Designing a minibinder for a lipocalin-like protein

The surface this binder covers is made mostly of loops, with a little strand and helix, and mixes hydrophobic, polar and charged side chains. It belongs to a lipocalin-like domain-containing protein from Cyclobacteriaceae. The binder has 65 residues, arranged as two helices joined by a loop.

Target sequence: MRTVLKYYLIFIFFAFTACTGTDPEDPKKSAEEIAIEKLAGASGSQTWSLDNGGSISKDGIIVTNDFDGFEIRFIANNAGKTYTAKNSNLLFDTNGNWAFSGGNYDKIILSGIQPASNKEISFTVNQDKLRLEFVVPAPQNARVNALAGFYVIDLTILN

Starting binder: SEIEEVEEGFKENFEWFVRNYKMFMARIEKGDDPELAKRQLPKAFELYIIDYSDLKEQYEELKNQ

A model of the two together, with the target as the first chain:
Amino acid sequence: MRTVLKYYLIFIFFAFTACTGTDPEDPKKSAEEIAIEKLAGASGSQTWSLDNGGSISKDGIIVTNDFDGFEIRFIANNAGKTYTAKNSNLLFDTNGNWAFSGGNYDKIILSGIQPASNKEISFTVNQDKLRLEFVVPAPQNARVNALAGFYVIDLTILN
Amino acid sequence: SEIEEVEEGFKENFEWFVRNYKMFMARIEKGDDPELAKRQLPKAFELYIIDYSDLKEQYEELKNQ
Repeated sequence: MRTVLKYYLIFIFFAFTACTGTDPEDPKKSAEEIAIEKLAGASGSQTWSLDNGGSISKDGIIVTNDFDGFEIRFIANNAGKTYTAKNSNLLFDTNGNWAFSGGNYDKIILSGIQPASNKEISFTVNQDKLRLEFVVPAPQNARVNALAGFYVIDLTILN
Repeated sequence: SEIEEVEEGFKENFEWFVRNYKMFMARIEKGDDPELAKRQLPKAFELYIIDYSDLKEQYEELKNQ
């Protein structure tokens, strides 16, 4: 009886400590703020590039060489959320706005006229790596279909 | 219909090219990174031609049904 209660108190104490170490002392960072810092950096501007092993695939086929020098920069400040891109073979606009899509802060939509614009883009940040995943509609449904397909874009932070 | 979708595709491909043409020509005239704009305009035309050819093939296939 007393030994079991002792282990029960240790388990409760461990769980309570884990909670206090993660939430109560820094409650002001929302999921949105965390996602902004992952994409746009703590300074409010962060550039991602193909350097250091980045890649682009379309429909499971590596097409990285068609996008040599590709960069995308996410900006978040008091003026808004904006992006710039270069060397995207017209997959992206050179600049525009970005916004979260849905309530999980793991998807964005870019403004513009290019094939990746106004598409729901799933993103994953792991340390200094960013993955973007999205669909440009298939040819029978696409309006600019030379770039149609399912893209996976793997980038690293450009310092 | 499938033919109407292809016809709308021709229109939209042309309108997309026109938007790019206007944008890049304006950048060249203003000196707003004109060397980049001069490279991007031929790329936009290349993509326009590829999509035009695909739509034309689709149109001809539908006409022969």

All structures and outcomes here are computed, and none has been confirmed by experiment. Each step makes substitutions in the best binder so far, called the reference, and is compared with it.

Q: The starting design has no reliable pose, so the contacts of its Leu36, in helix 2, are unknown. Is L36D predicted to give a stronger binder, a weaker binder or no change?

A: A stronger binder, in the prediction. Asp36 grazes the target's Thr94, which explains little, though a carboxylate may suit polar surroundings better than leucine does. L36D enters the reference.

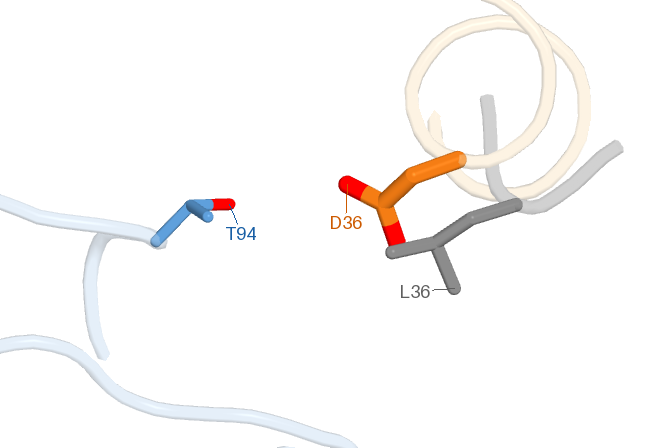
L36D near the target's Thr94, with the old side chain gray, the new one orange and target residues blue. Only one of the repeated predictions is pictured each time, with dashes for its possible hydrogen bonds; a bond that most other predictions lack is treated as absent in the text.

Q: The binder's Leu55, in helix 2, has no consistent contact with the target. What does L55F do to predicted affinity?

A: It lowers it, and the reference stands. The variant cannot be placed with confidence, so contacts offer no explanation.

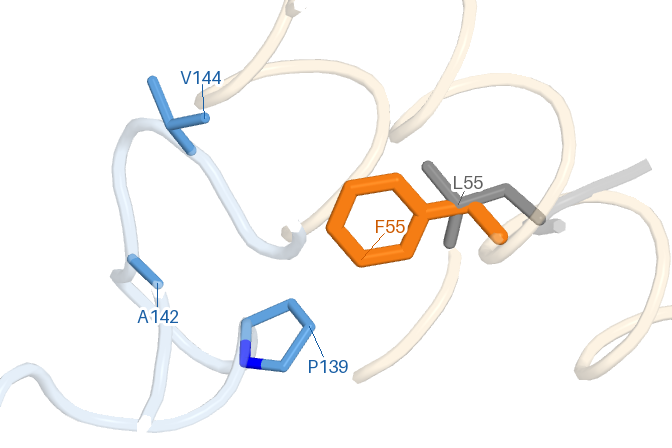
L55F with the target's Pro139, Ala142 and Val144.

Q: In helix 2, Ala44 brushes the target's Leu90 and Ile50 brushes its Ala146. Does A44L/I50E push modelled affinity up or down?

A: Down, and both are dropped. No reliable pose remains. Extra bulk near Leu90 or a charge beside the nonpolar Ala146 could be responsible.

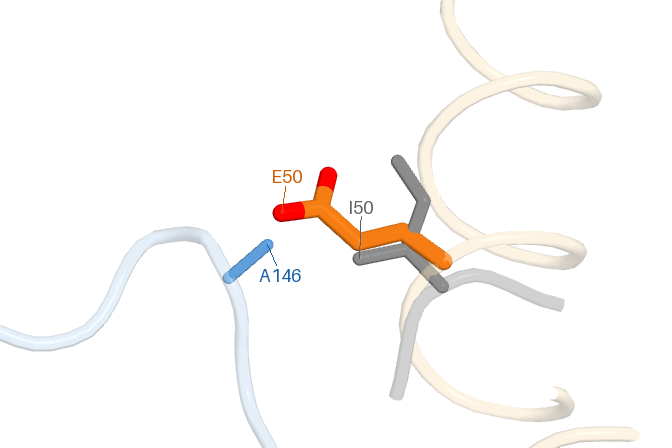
I50E beside the target's Ala146.

Q: Glu7, in the binder's helix 1, makes no lasting target contact. E7D would impair predicted recognition of the target: true?

A: True, and severely, so Glu7 stays. The pose becomes uncertain. Aspartate favors helices less than glutamate does, so the cost may lie within the binder itself.

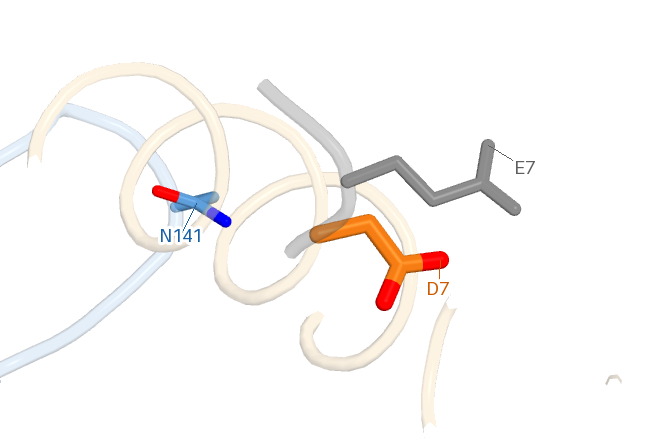
E7D near the target's Asn141, with the two designs superimposed.

Q: Arg27, in helix 1, hydrogen-bonds to the target's Thr94, while the binder's Ala44 lies just against Leu90. Is R27K/A44I predicted to bind better than the reference?

A: No, it is predicted to be far poorer and is discarded. There is no dependable pose. Lysine may not reproduce arginine's hydrogen bond, or isoleucine may crowd position 44, where neither larger residue has been part of an improvement.

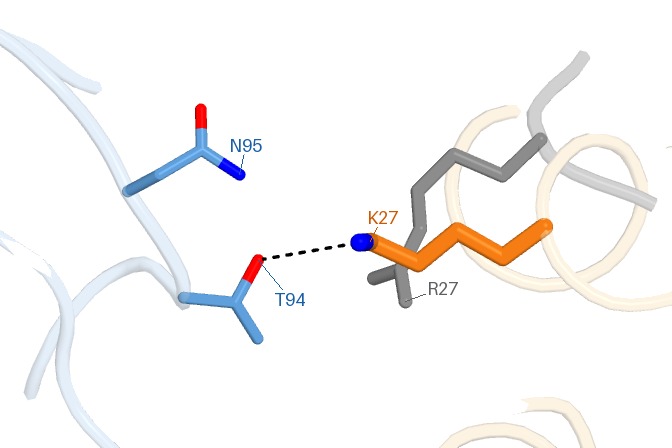
R27K with the target's Thr94 and Asn95.

Q: In helix 1, Glu12 has no regular target contact and Phe24 rests on the target's Leu90. Where does the prediction put E12Y/F24L: stronger, weaker or unchanged?

A: Much stronger, and both join the reference. Tyr12 packs against the target's Pro139, and Leu24 keeps the contact with Leu90. The binder's Glu2 and Glu5 gain salt bridges to the target's Arg143, and Trp16 settles on Leu90 as Gln40 stops packing there. An aromatic ring on proline is a favorable pairing that may anchor helix 1, but the credit cannot be divided between the substitutions.

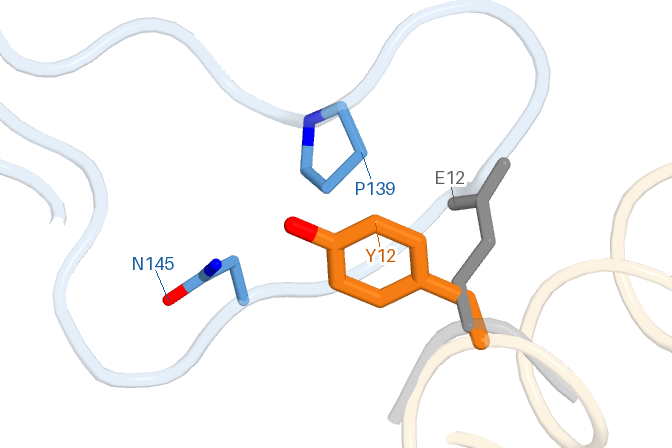
E12Y with the target's Pro139 and Asn145, the two designs superimposed.

Q: Tyr12 now lies on the target's Pro139, and Arg19, also in helix 1, skims its Ile113. How does Y12W/R19Q affect predicted affinity?

A: It lowers it, and neither is kept. Gln19 packs on Ile113, but Trp12 leaves Pro139 and only grazes Arg143. The salt bridges from Glu2 and Glu5 disappear, as does Leu24's packing on Leu90. The larger ring may shift the helix, though R19Q could contribute.

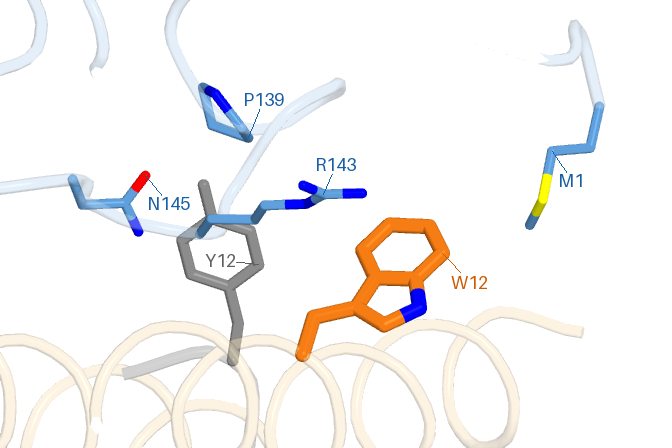
Y12W with the target's Met1, Pro139, Arg143 and Asn145.

Q: Glu5 in helix 1 and Gln58 in helix 2 both lie against the target's Arg143, the first forming a salt bridge and the second a hydrogen bond. Which way does E5S/Q58L move computed affinity?

A: Far down, so the reference stays. The binder no longer docks convincingly. Serine has no charge and leucine's side chain cannot hydrogen-bond, so Arg143 plausibly loses polar partners on both helices.

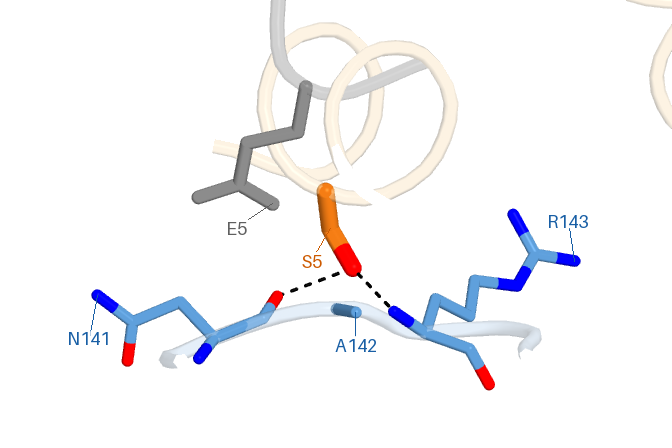
E5S with the target's Asn141, Ala142 and Arg143.

Q: Trp16, in helix 1, packs on the target's Leu90, while Lys56, in helix 2, has no stable contact. Is it true that W16R/K56L would impair modelled recognition?

A: Not true; predicted recognition improves, and both are carried forward. Arg16 lightly touches the target's Val144 and Leu147, while Leu56 makes no consistent contact. Glu5 gains a backbone-to-backbone hydrogen bond with Arg143, although Gln40 loses its bond to Leu90's backbone and Leu47 stops packing on Leu90. Removing the bulky ring may let the binder sit closer to Arg143, but neither substitution is tested alone.

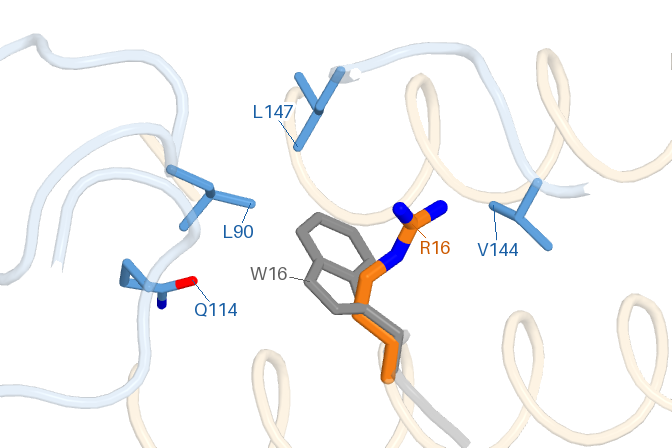
W16R with the target's Leu90, Gln114, Val144 and Leu147.

Q: The binder's Arg27 rests on the target's Thr94. Its Asp36 now packs on Lys86 and hydrogen-bonds to the backbone of Asn87. Should R27Q/D36I be expected to bind better than the reference?

A: No, it is predicted to bind far worse and is set aside. Gln27 hydrogen-bonds to Thr94, and Ile36 still meets Lys86 but cannot make the bond to Asn87. Gln40's bond to Asn89, Glu5's backbone bond to Arg143 and Val6's packing on Arg143 also go. Together with the first step, this suggests that position 36 favors aspartate over a hydrophobic residue, though R27Q may share the blame.

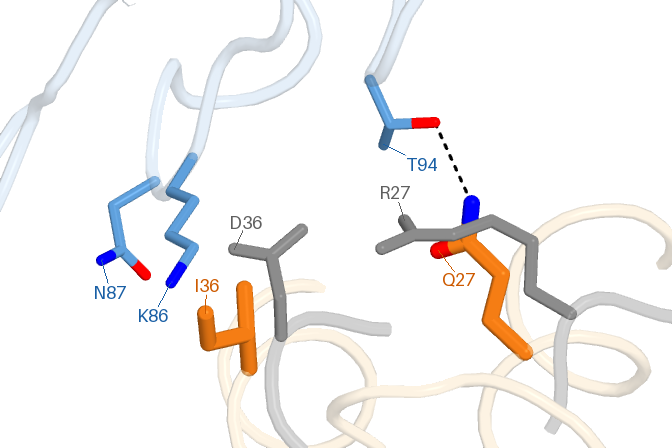
D36I/R27Q with the target's Lys86, Asn87 and Thr94.

Q: The binder's Arg16 just reaches the target's Val144 and Leu147, and its Ala44 just reaches Leu90. Does R16W/A44L come out stronger, weaker or unchanged in predicted binding?

A: Much weaker in the prediction, so neither is adopted. Both new side chains pack on Leu90, and Tyr12, Gln40 and Ile50 gain contacts. However, Glu2's salt bridge and Glu5's backbone bond to Arg143 are lost, along with Glu5's packing on Asn141. Bulk around Leu90 may lever the start of helix 1 out of place.

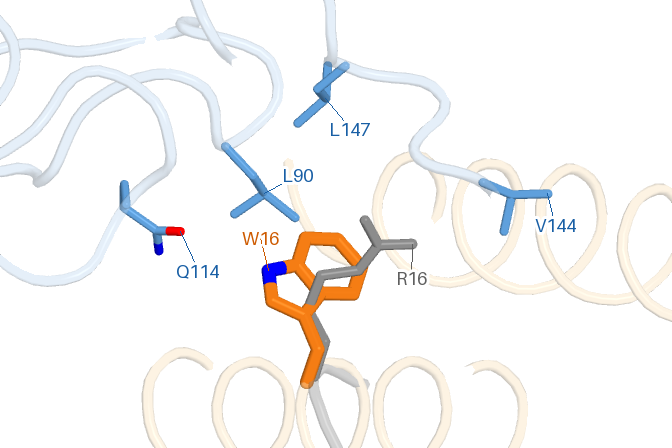
R16W with the target's Leu90, Gln114, Val144 and Leu147.

Q: Leu24, in helix 1, now only brushes the target's Leu90, and Asp33, in the binder's loop, brushes Lys86. What happens to predicted affinity with L24K/D33E?

A: It falls sharply, and the reference is unchanged. No trustworthy pose emerges. A charge beside the hydrophobic Leu90 seems the likelier cause, although D33E could disturb the loop.

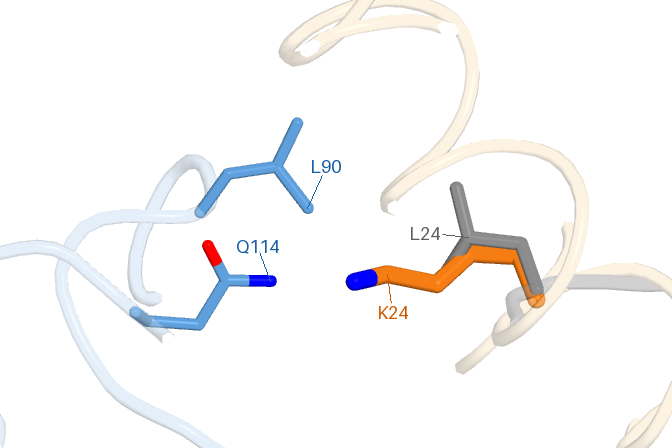
L24K with the target's Leu90 and Gln114, the two designs superimposed.

Q: Asn20, in helix 1, packs on the target's Leu90 and hydrogen-bonds to Gln114. Asp51, in helix 2, lies against Val144 and Ala146 and hydrogen-bonds to the backbone of Asn145 and Ala146. Does N20S/D51Y send modelled affinity up or down?

A: Steeply down, and both are rejected. The placement becomes unreliable. Serine may be too short to reach Gln114, and tyrosine too large to fit where the carboxylate meets the target's backbone.

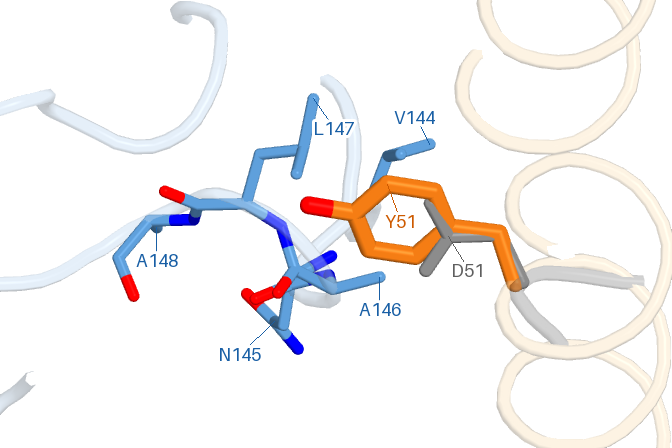
D51Y with the target's loop from Val144 to Ala148, the two designs superimposed.

Q: Val6, in helix 1, packs on the target's Arg143. Gln40, in helix 2, packs on Asn87 and hydrogen-bonds to Asn89's backbone. V6L/Q40E would impair predicted recognition: true?

A: True, predicted recognition suffers, and the reference stands. Leu6 stays on Arg143, and Glu2 packs there too. Glu40 keeps glutamine's contacts, adding packing on Asn89 and a bond to Leu90's backbone. Yet Glu5 loses its backbone bond to Arg143 and its packing on Asn141, and Leu55 leaves Val144. A small shift in pose may cost more than the local gains are worth.

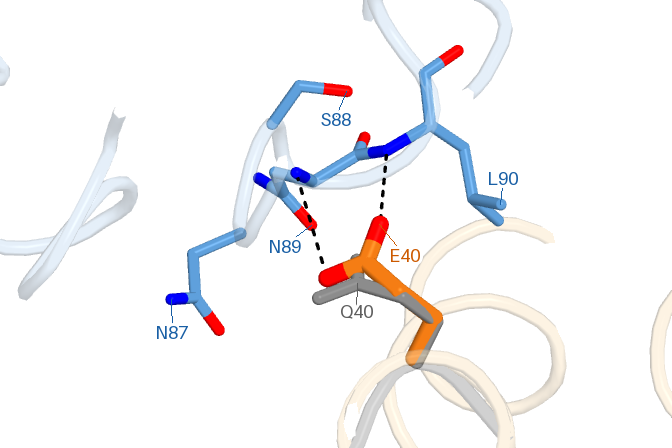
Q40E with the target's Asn87, Ser88, Asn89 and Leu90.

Q: Arg39, in helix 2, hydrogen-bonds to the target's Asn87 but sits near the like-charged Lys86. The binder's Gln58 packs on Arg143 and bonds to its backbone. Is R39L/Q58L a better predicted binder than the reference?

A: No, it is a far poorer one in the model and is not kept. Leu39 only grazes Asn87, and Leu58 moves to Ala142. Tyr12, Leu47 and Ile50 gain packing, but Glu2's salt bridge and Glu5's backbone bond and packing at Arg143 vanish. Any relief of charge repulsion is apparently outweighed by lost polar bonds.

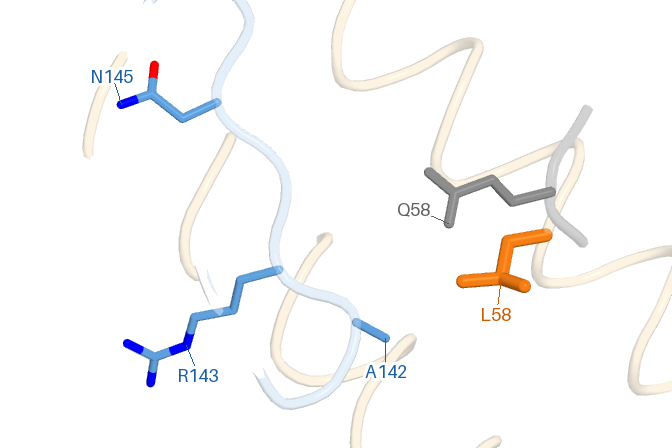
Q58L with the target's Ala142, Arg143 and Asn145.

Q: In helix 1, Glu8 packs on the target's Ala142 and Arg16 skims Val144 and Leu147. Is predicted binding stronger, weaker or unchanged with E8L/R16W?

A: Much weaker, so both are dropped. Leu8 merely brushes Asn141, while Trp16 packs on Leu90 and Val144. Tyr12, Leu47 and Ile50 add packing, but Glu2 and Glu5 again lose their bonds to Arg143. That loss accompanies R16W with either partner substitution, which points toward tryptophan without proving it responsible.

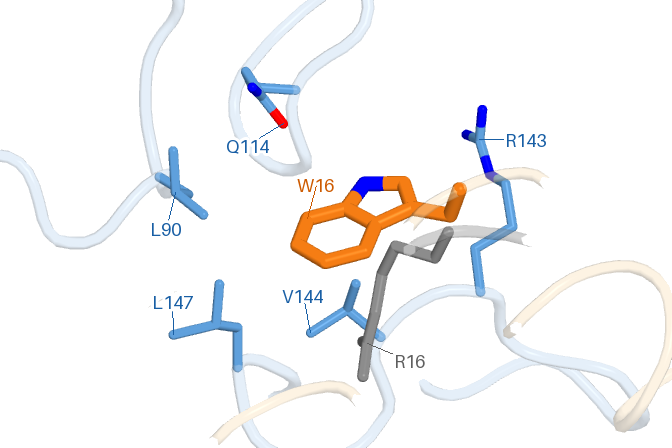
R16W with the target's Leu90, Gln114, Arg143, Val144 and Leu147.

Q: The binder's Asp51 packs on the target's Val144 and Ala146 and bonds to the backbone of Asn145 and Ala146. What does D51R do to predicted affinity?

A: It lowers it greatly, and Asp51 stays. No credible pose is found. A short carboxylate can accept hydrogen bonds from backbone NH groups, which arginine's long, positive side chain cannot. With nothing else changed, this is the clearest evidence that Asp51 matters.

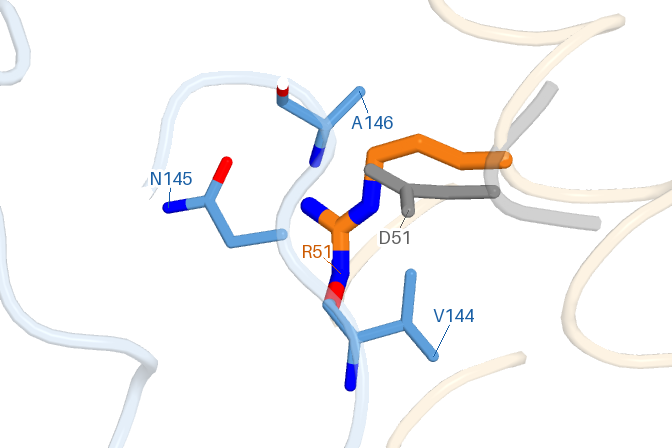
D51R with the target's Val144, Asn145 and Ala146.

Q: In helix 2, Lys43 lies on the target's Asn89 and Leu47 on its Leu147. In which direction does K43R/L47F take computed affinity?

A: Far down, and neither is retained. Arg43 adds a hydrogen bond to Asn89, and Phe47 spreads across Asn89, Leu90, Ala146 and Leu147. Gln40 gains contacts with Leu90, and Asp54 packs on Arg143. Once more, Glu2 and Glu5 lose their bonds to Arg143, perhaps because added bulk in the middle of the interface tilts the binder.

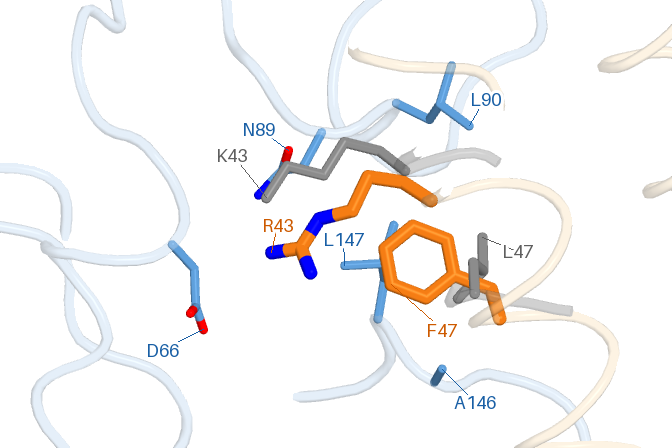
L47F/K43R with the target's Asp66, Asn89, Leu90, Ala146 and Leu147.

The best design overall is the one from step 9, carrying E12Y/W16R/F24L/L36D/K56L. It is predicted to bind far better than the start, and its interface is modelled with confidence.

Final binder: SEIEEVEEGFKYNFERFVRNYKMLMARIEKGDDPEDAKRQLPKAFELYIIDYSDLLEQYEELKNQ

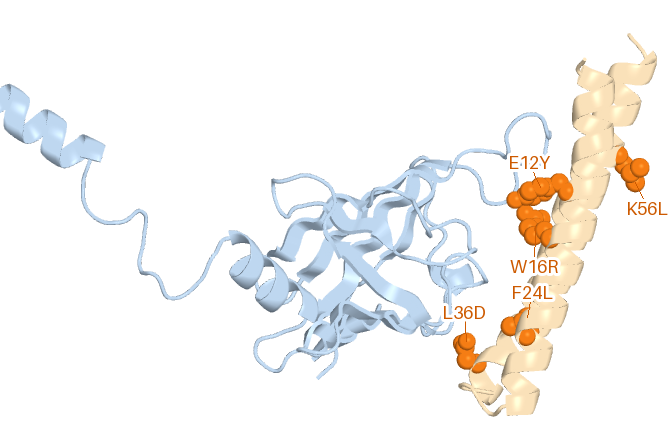
The final complex, with the target pale blue, the binder pale orange and side chains that differ from the start as orange spheres.

The predictions favor a binder that surrounds the target's Arg143, with a salt bridge from Glu2, a backbone bond from Glu5, a hydrogen bond from Gln58, and packing from Val6 and Leu55. Nearby, they favor a short acidic residue at binder position 51 for the backbone of Asn145 and Ala146, and tyrosine at position 12 against Pro139 and Val144.

Across the rest of the site, the favored design places Asp36, Arg39, Gln40 and Lys43 along the target's polar stretch from Lys86 to Asn89. The binder's Asn20 bonds to Gln114, while Arg19, Arg27 and Leu47 rest on Ile113, Thr94 and Leu147, respectively. Most of these preferences are tentative, resting on paired substitutions or on the final pose alone.

The predictions argue against added bulk near the target's Leu90 at binder positions 16, 44 and 47, lysine at position 24, and hydrophobic replacements for the hydrogen-bonding residues at 36, 39, 51 and 58. Above all, they disfavor extra packing that comes at the expense of the polar bonds to Arg143.